# Side-chain replacements in a minibinder against autolysin

Target, autolysin from Actinomycetota: MATGWEKASDGKWYYFEGSGAMQSSRWLKQGTAWYYLSGSGAMQTGWLLTGGAWYWMDPESGMMATGWLENGGSWYYLDPSSGAMATGTAVIDGTRYIFDDSGACADFVDE

Starting minibinder: QYITLAEVKRIMVEAMEGIPAELRAFKRANPGASKADLQAFKQQLKAELAALRERLRGRYDREQRELNQ

All structures and binding outcomes described here were predicted by computation, and none was measured experimentally.

(1) The first design introduced P20N into the starting sequence, which served as the current lead. P20, in helix 1 of the binder, rested against target D93 and T95. Predicted affinity fell sharply, and the replacement was dropped. No reliable binding arrangement emerged, so the cause could only be inferred: asparagine may have lacked the compact nonpolar surface or the backbone constraint of proline.

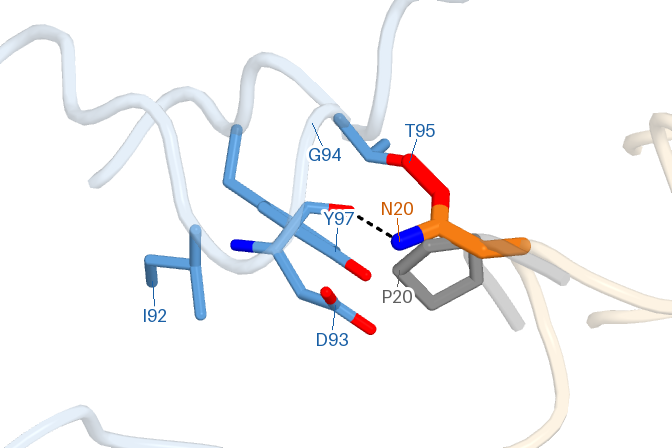
Binder replacement P20N near target D93, T95 and Y97, with the old side chain in gray, the new one in orange and target residues in blue. Here and below, any dashes link polar atoms that lie close in one sampled model; some don't hold up in repeat predictions, and the text doesn't count them.

(2) P20K/R53V changed the same proline together with R53 in helix 2, which lay against target E70 and formed a salt bridge with it. The design ranked far worse than the current lead and could not be placed on the target with confidence. Losing the proline ring, the charge pair or both could have been responsible.

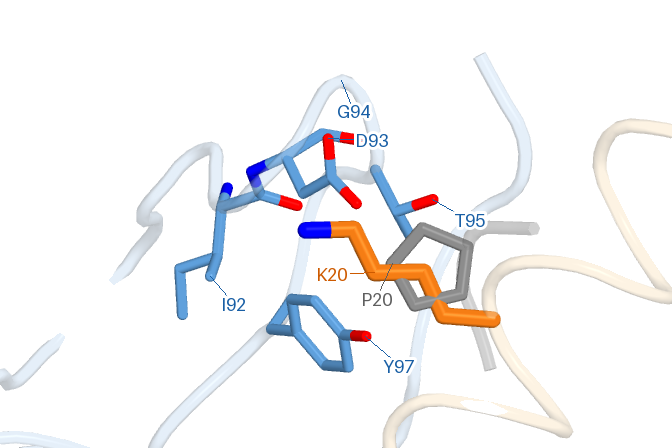
Binder replacement P20K, laid onto the earlier design's pose, near target D93, T95 and Y97.

(3) M16V replaced a helix 1 methionine that contacted W68 and W75, two tryptophans on the target's strands. It was computed to be unfavorable. Valine still touched both rings, but binder L23 and L45 lost contact with target F108, and binder K27 no longer lay against target D110. The shorter, branched side chain may have changed how the helices were seated.

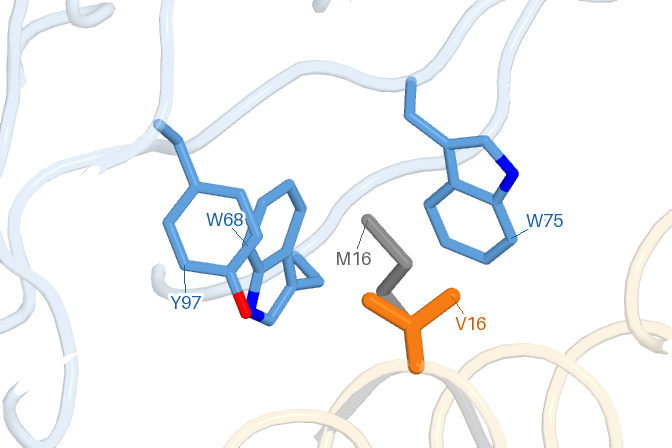
Binder replacement M16V beside target W68, W75 and Y97.

(4) G18Q/I19K altered neighbors in helix 1, where G18 had no consistent target contact and I19 leaned on target F108. Predicted affinity was essentially unchanged, and the current lead was retained. Q18 found no steady partner, and K19 only grazed F108. Binder E17 gained contact with target W68, while binder P20 and R24 let go of target D93. These gains and losses may have offset each other.

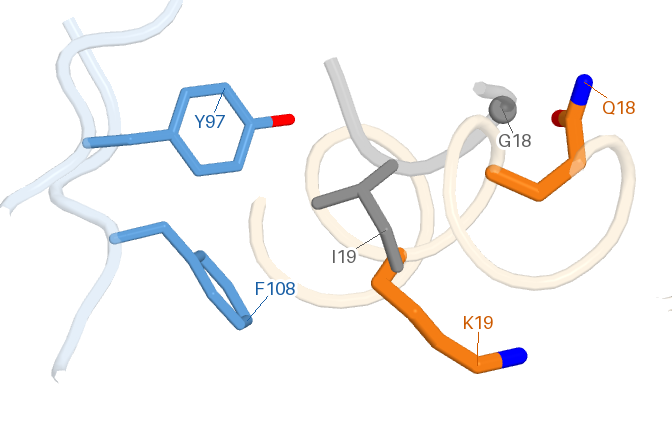
Binder replacements G18Q/I19K with target Y97 and F108.

(5) P20D put aspartate in place of the binder proline that touched target D93 and T95. The design was expected to be a much weaker binder, and its bound position was uncertain. Repulsion from D93 was possible, but neutral asparagine had fared similarly, which suggested the loss of proline as the common cause.

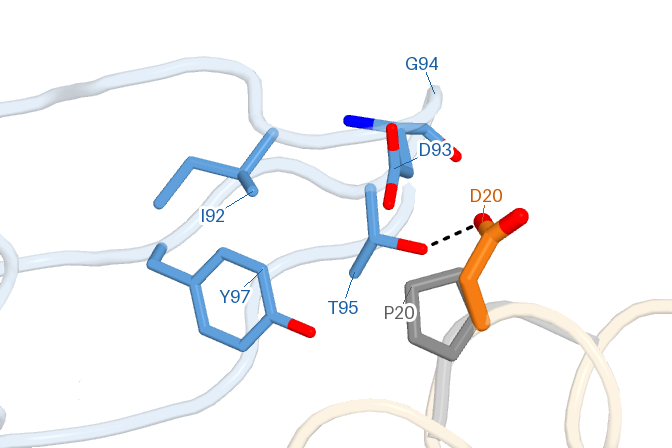
Binder replacement P20D near target D93, T95 and Y97.

(6) P20T/R53H exchanged both the proline next to target D93 and T95 and the arginine paired with target E70. The combination was predicted to destabilize the complex greatly, and it gave no dependable structure. Threonine is generally a poor helix former, and histidine is shorter than arginine and mostly uncharged, but their effects could not be separated.

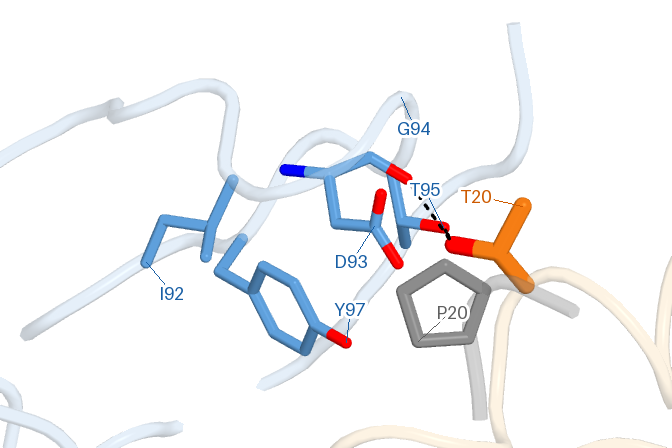
Binder replacement P20T near target D93, T95 and Y97.

(7) M16Q/L38M changed the methionine on target W68 and W75 and a helix 2 leucine that only brushed target D110. Predicted affinity fell steeply, leaving no trustworthy binding geometry. A polar amide would plausibly suit the tryptophan surface less than methionine did, although a contribution from L38M could not be excluded.

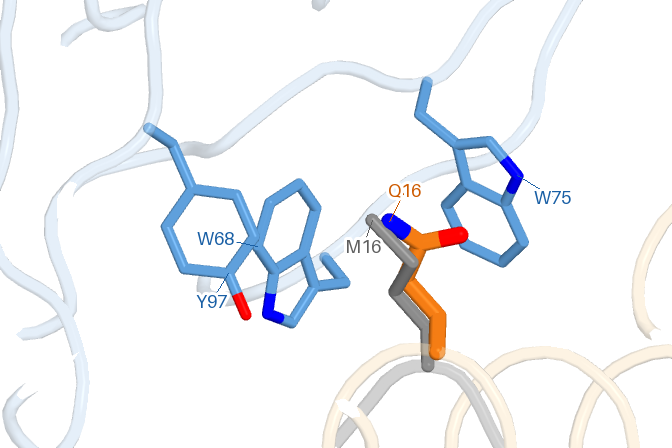
Binder replacement M16Q, laid onto the earlier design's pose, beside target W68, W75 and Y97.

(8) I19L swapped the helix 1 isoleucine on target F108 for its isomer. The design ranked better and became the current lead. L19 kept the F108 contact, and new packing appeared between binder E17 and target W68, binder P20 and F108, and binder R24 and target D110. P20 and R24 gave up their interactions with target D93. Leucine branches farther from the backbone and favors helices, which may have let this segment settle more comfortably against the aromatic ring.

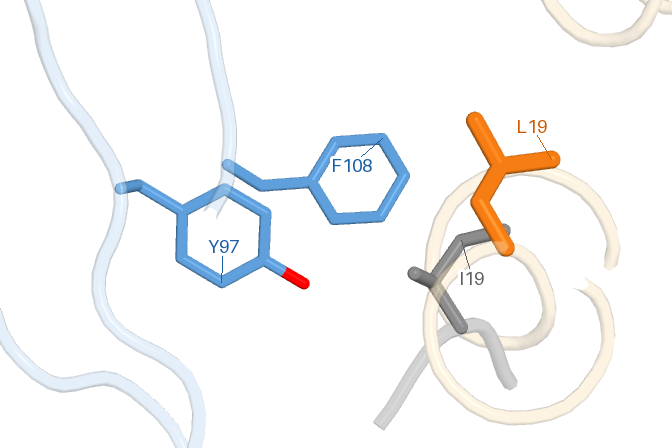
Binder replacement I19L beside target Y97 and F108.

(9) K27Q, made with L19 in place, replaced a helix 1 lysine that hydrogen-bonded to the backbone of target loop residue D110. It was computed to be about neutral and was not carried forward. Q27 had no persistent target contact, and binder P20 lost touch with target F108. The hydrogen bond apparently contributed little, perhaps because water could satisfy the same groups.

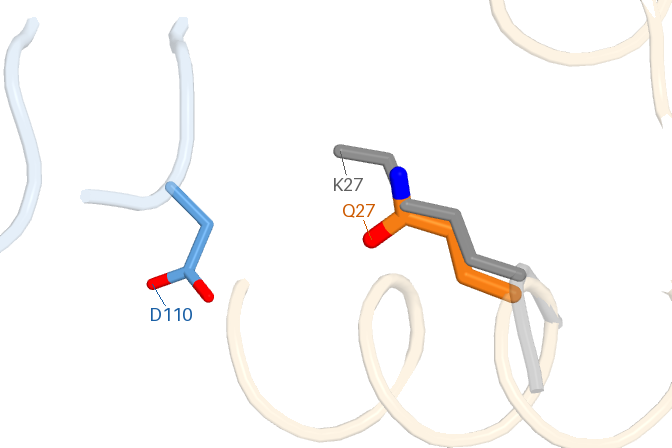
Binder replacement K27Q near target D110.

(10) L19V shortened the binder leucine that rested on target F108. The design ranked far worse than the current lead. Valine still reached F108, but the binder shifted: P20 and R24 returned to target D93, and the contacts gained in design 8 disappeared. Valine, like isoleucine, branches next to the backbone, and this shared shape may have favored the earlier seating.

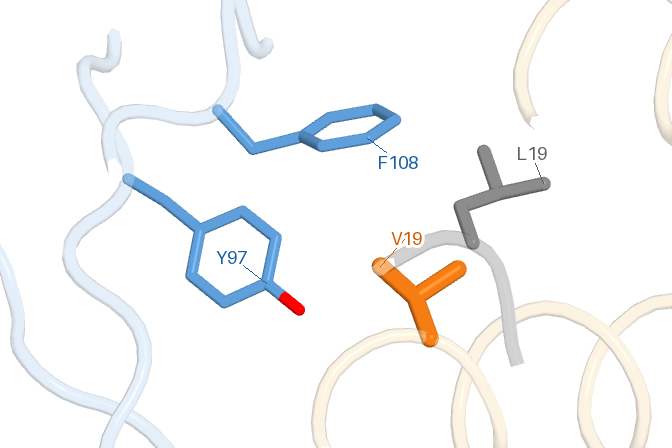
Binder replacement L19V beside target Y97 and F108.

(11) L23R changed another leucine on target F108, one turn farther along helix 1. Predicted affinity fell. Arginine maintained contact with the ring, but neighboring binder R24 no longer lay against target D110. A long, charged side chain probably suited the phenylalanine less well and may have disturbed the adjacent arginine.

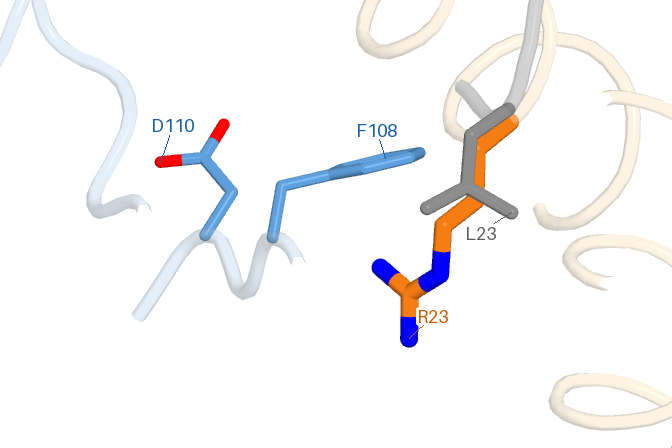
Binder replacement L23R beside target F108 and D110.

(12) M16E/L19F replaced the methionine on target W68 and W75 and the leucine on target F108. The pair was computed to be highly unfavorable, and no well-defined complex was obtained. Burying a carboxylate against the tryptophans could have been costly, as could fitting a larger ring at position 19, but neither replacement was tested alone.

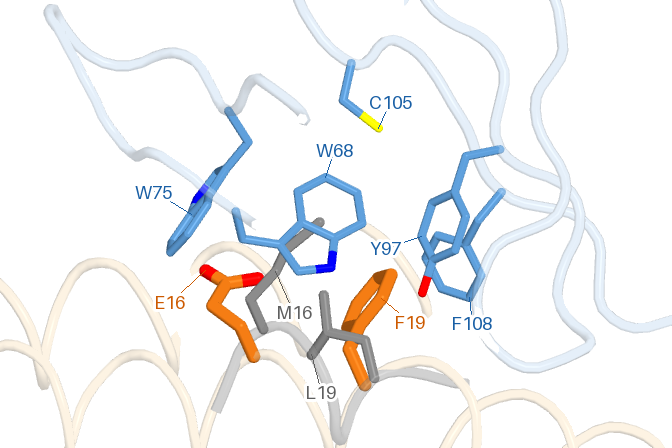
Binder replacements M16E/L19F, laid onto the earlier design's pose, with target W68, W75, Y97 and F108.

(13) P20W placed tryptophan at the proline that, in the current lead, touched target T95 and F108. The design was expected to bind far more weakly, and its placement was unreliable. Hydrophobic character alone did not appear to substitute for proline, whose small size or effect on the backbone could account for all the results at this position.

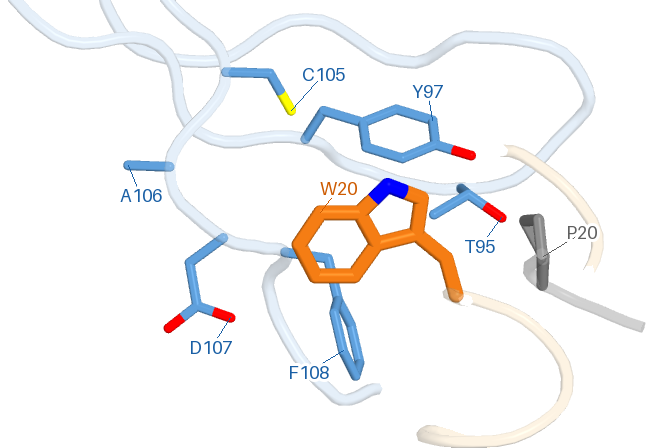
Binder replacement P20W near target T95, Y97 and C105 through F108.

(14) R57Y replaced a helix 2 arginine that had no regular contact with the target. Predicted affinity rose, and the design, now carrying I19L/R57Y, became the current lead. Y57 made only marginal contact with target E70. Binder R53 gained packing against target loop residue G73, while binder P20 lost its contact with target F108. The tyrosine may have helped position R53, a turn away, but the contacts did not clearly explain the gain.

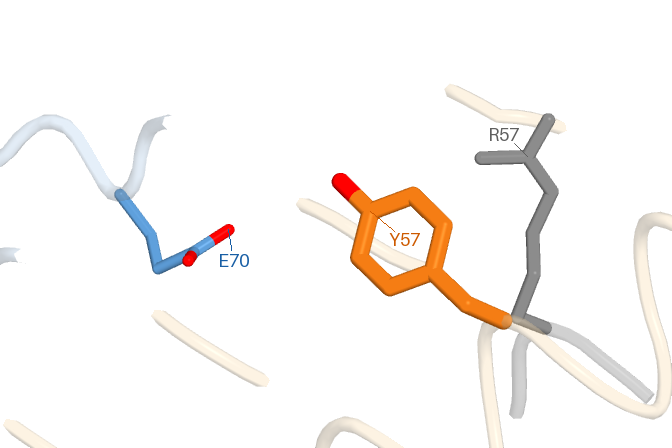
Binder replacement R57Y near target E70.

(15) L19Y introduced a phenolic ring where the binder leucine met target F108. It was predicted to destabilize the complex substantially. Y19 reached target T95 and Y97 as well as F108, and binder M16 also gained contact with F108. However, binder L23 moved from F108 to target D110, binder E17 left target W68, and binder K27 lost its hydrogen bond. The bulky ring seemed to add contacts at the expense of its neighbors' fit.

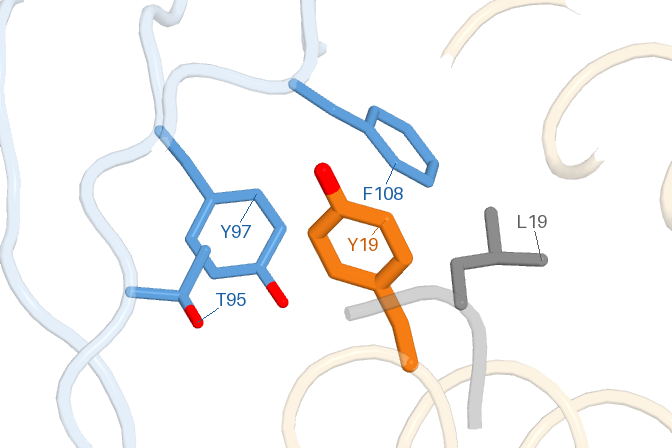
Binder replacement L19Y beside target T95, Y97 and F108.

(16) L23V/R24P altered adjacent helix 1 residues that touched target F108 and D110, respectively. The design ranked worse. V23 contacted both target residues, P24 held on to neither, and binder K27 lost its hydrogen bond to the D110 backbone. A new proline could have distorted the helix, although its effect was not separated from that of the valine.

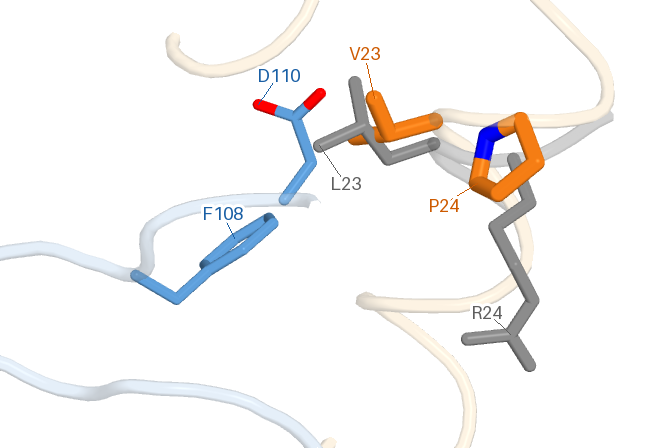
Binder replacements L23V/R24P beside target F108 and D110.

(17) L23A/D61E combined a change to the leucine on target F108 with one at a helix 2 aspartate that lacked a steady target partner. The design ranked about level with the current lead and was not adopted. A23 still touched F108, and E61 remained unengaged. Binder P20 and L38 gained contact with target F108 and D110, respectively, and binder K46 formed a salt bridge with target D107, while binder R53 left target G73. These adjustments may have compensated for the smaller side chain.

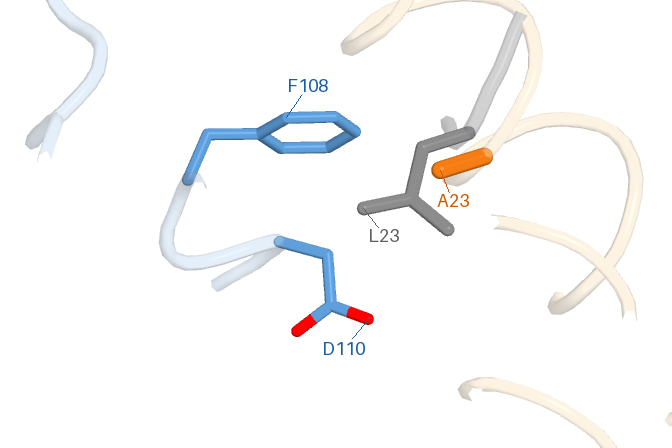
Binder replacement L23A beside target F108 and D110.

(18) L49Y replaced a helix 2 leucine that sat against target W75. Predicted affinity fell markedly, even though tyrosine kept that contact and added a hydrogen bond to W75. Binder P20 regained target F108, but binder K27 lost its bond to target D110, and binder R53 lost contact with target G73. The site probably accommodated leucine more readily than a larger, more polar ring.

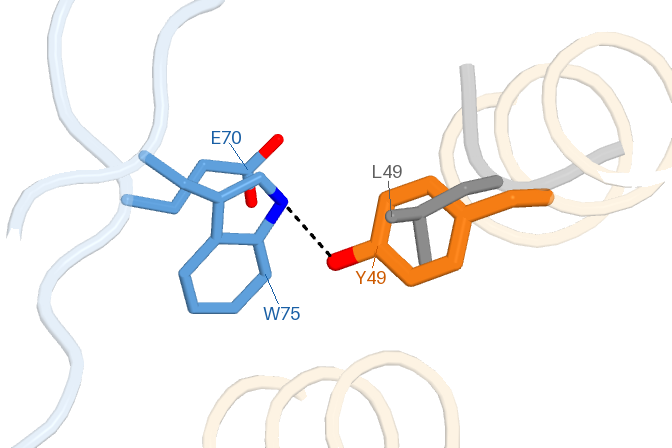
Binder replacement L49Y beside target E70 and W75.

(19) M12L/K46F changed a helix 1 methionine on target W75 and a helix 2 lysine with no lasting target contact in the current lead. The design was expected to be a stronger binder, and both replacements were kept. L12 preserved the W75 contact, F46 lay against target D107 and F108, and binder P20 again touched F108. Added nonpolar packing around F108 was a plausible cause, but leucine could also have fitted W75 better, so neither replacement could be credited alone.

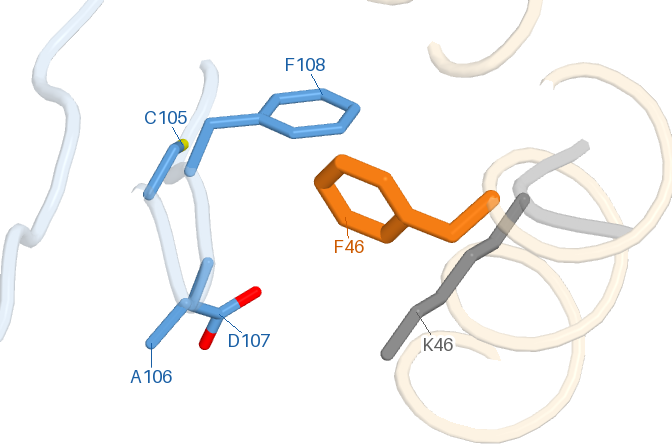
Binder replacement K46F beside target C105, A106, D107 and F108.

Design 19, carrying M12L/I19L/K46F/R57Y, was the best overall. It ranked far better than the starting design, and its interface was predicted with confidence.

Final sequence: QYITLAEVKRILVEAMEGLPAELRAFKRANPGASKADLQAFKQQLFAELAALRERLYGRYDREQRELNQ

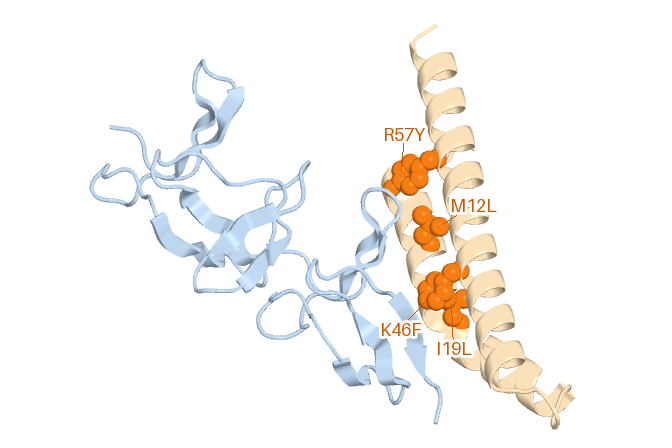
The whole final complex, with the target in pale blue, the binder in pale orange and side chains that differ from the start as orange spheres.

The predictions favored a binder that covered two aromatic patches on the target's strands with well-fitted nonpolar side chains. At target W68 and W75, the interface was carried by binder L12, V13, M16 and L49, with M16 also reaching target Y97. Methionine was preferred at position 16 and leucine at 49, while either could contact W75 from position 12. Target F108 was surrounded by binder L19, P20, L23, K42 and F46. Here the predictions favored leucine at 19, proline at 20 and a nonpolar residue at 23, where alanine was tolerated alongside D61E. Phenylalanine at 46 was favorable together with leucine at 12.

Around these patches, binder K9, R24, K42 and R53 formed modelled salt bridges with target D58, D110, D107 and E70, respectively, although none of these binder residues was varied alone. Tyrosine was preferred to arginine at 57, and the K27 hydrogen bond appeared dispensable. The predictions argued against replacing P20, against valine at 16 or 19, against tyrosine at 19 or 49, and against arginine at 23. Polar residues at 16 and proline at 24 also looked unfavorable, but only on the evidence of paired replacements. Overall, they favored side chains whose size and shape fitted the aromatic surface over those that merely added contacts.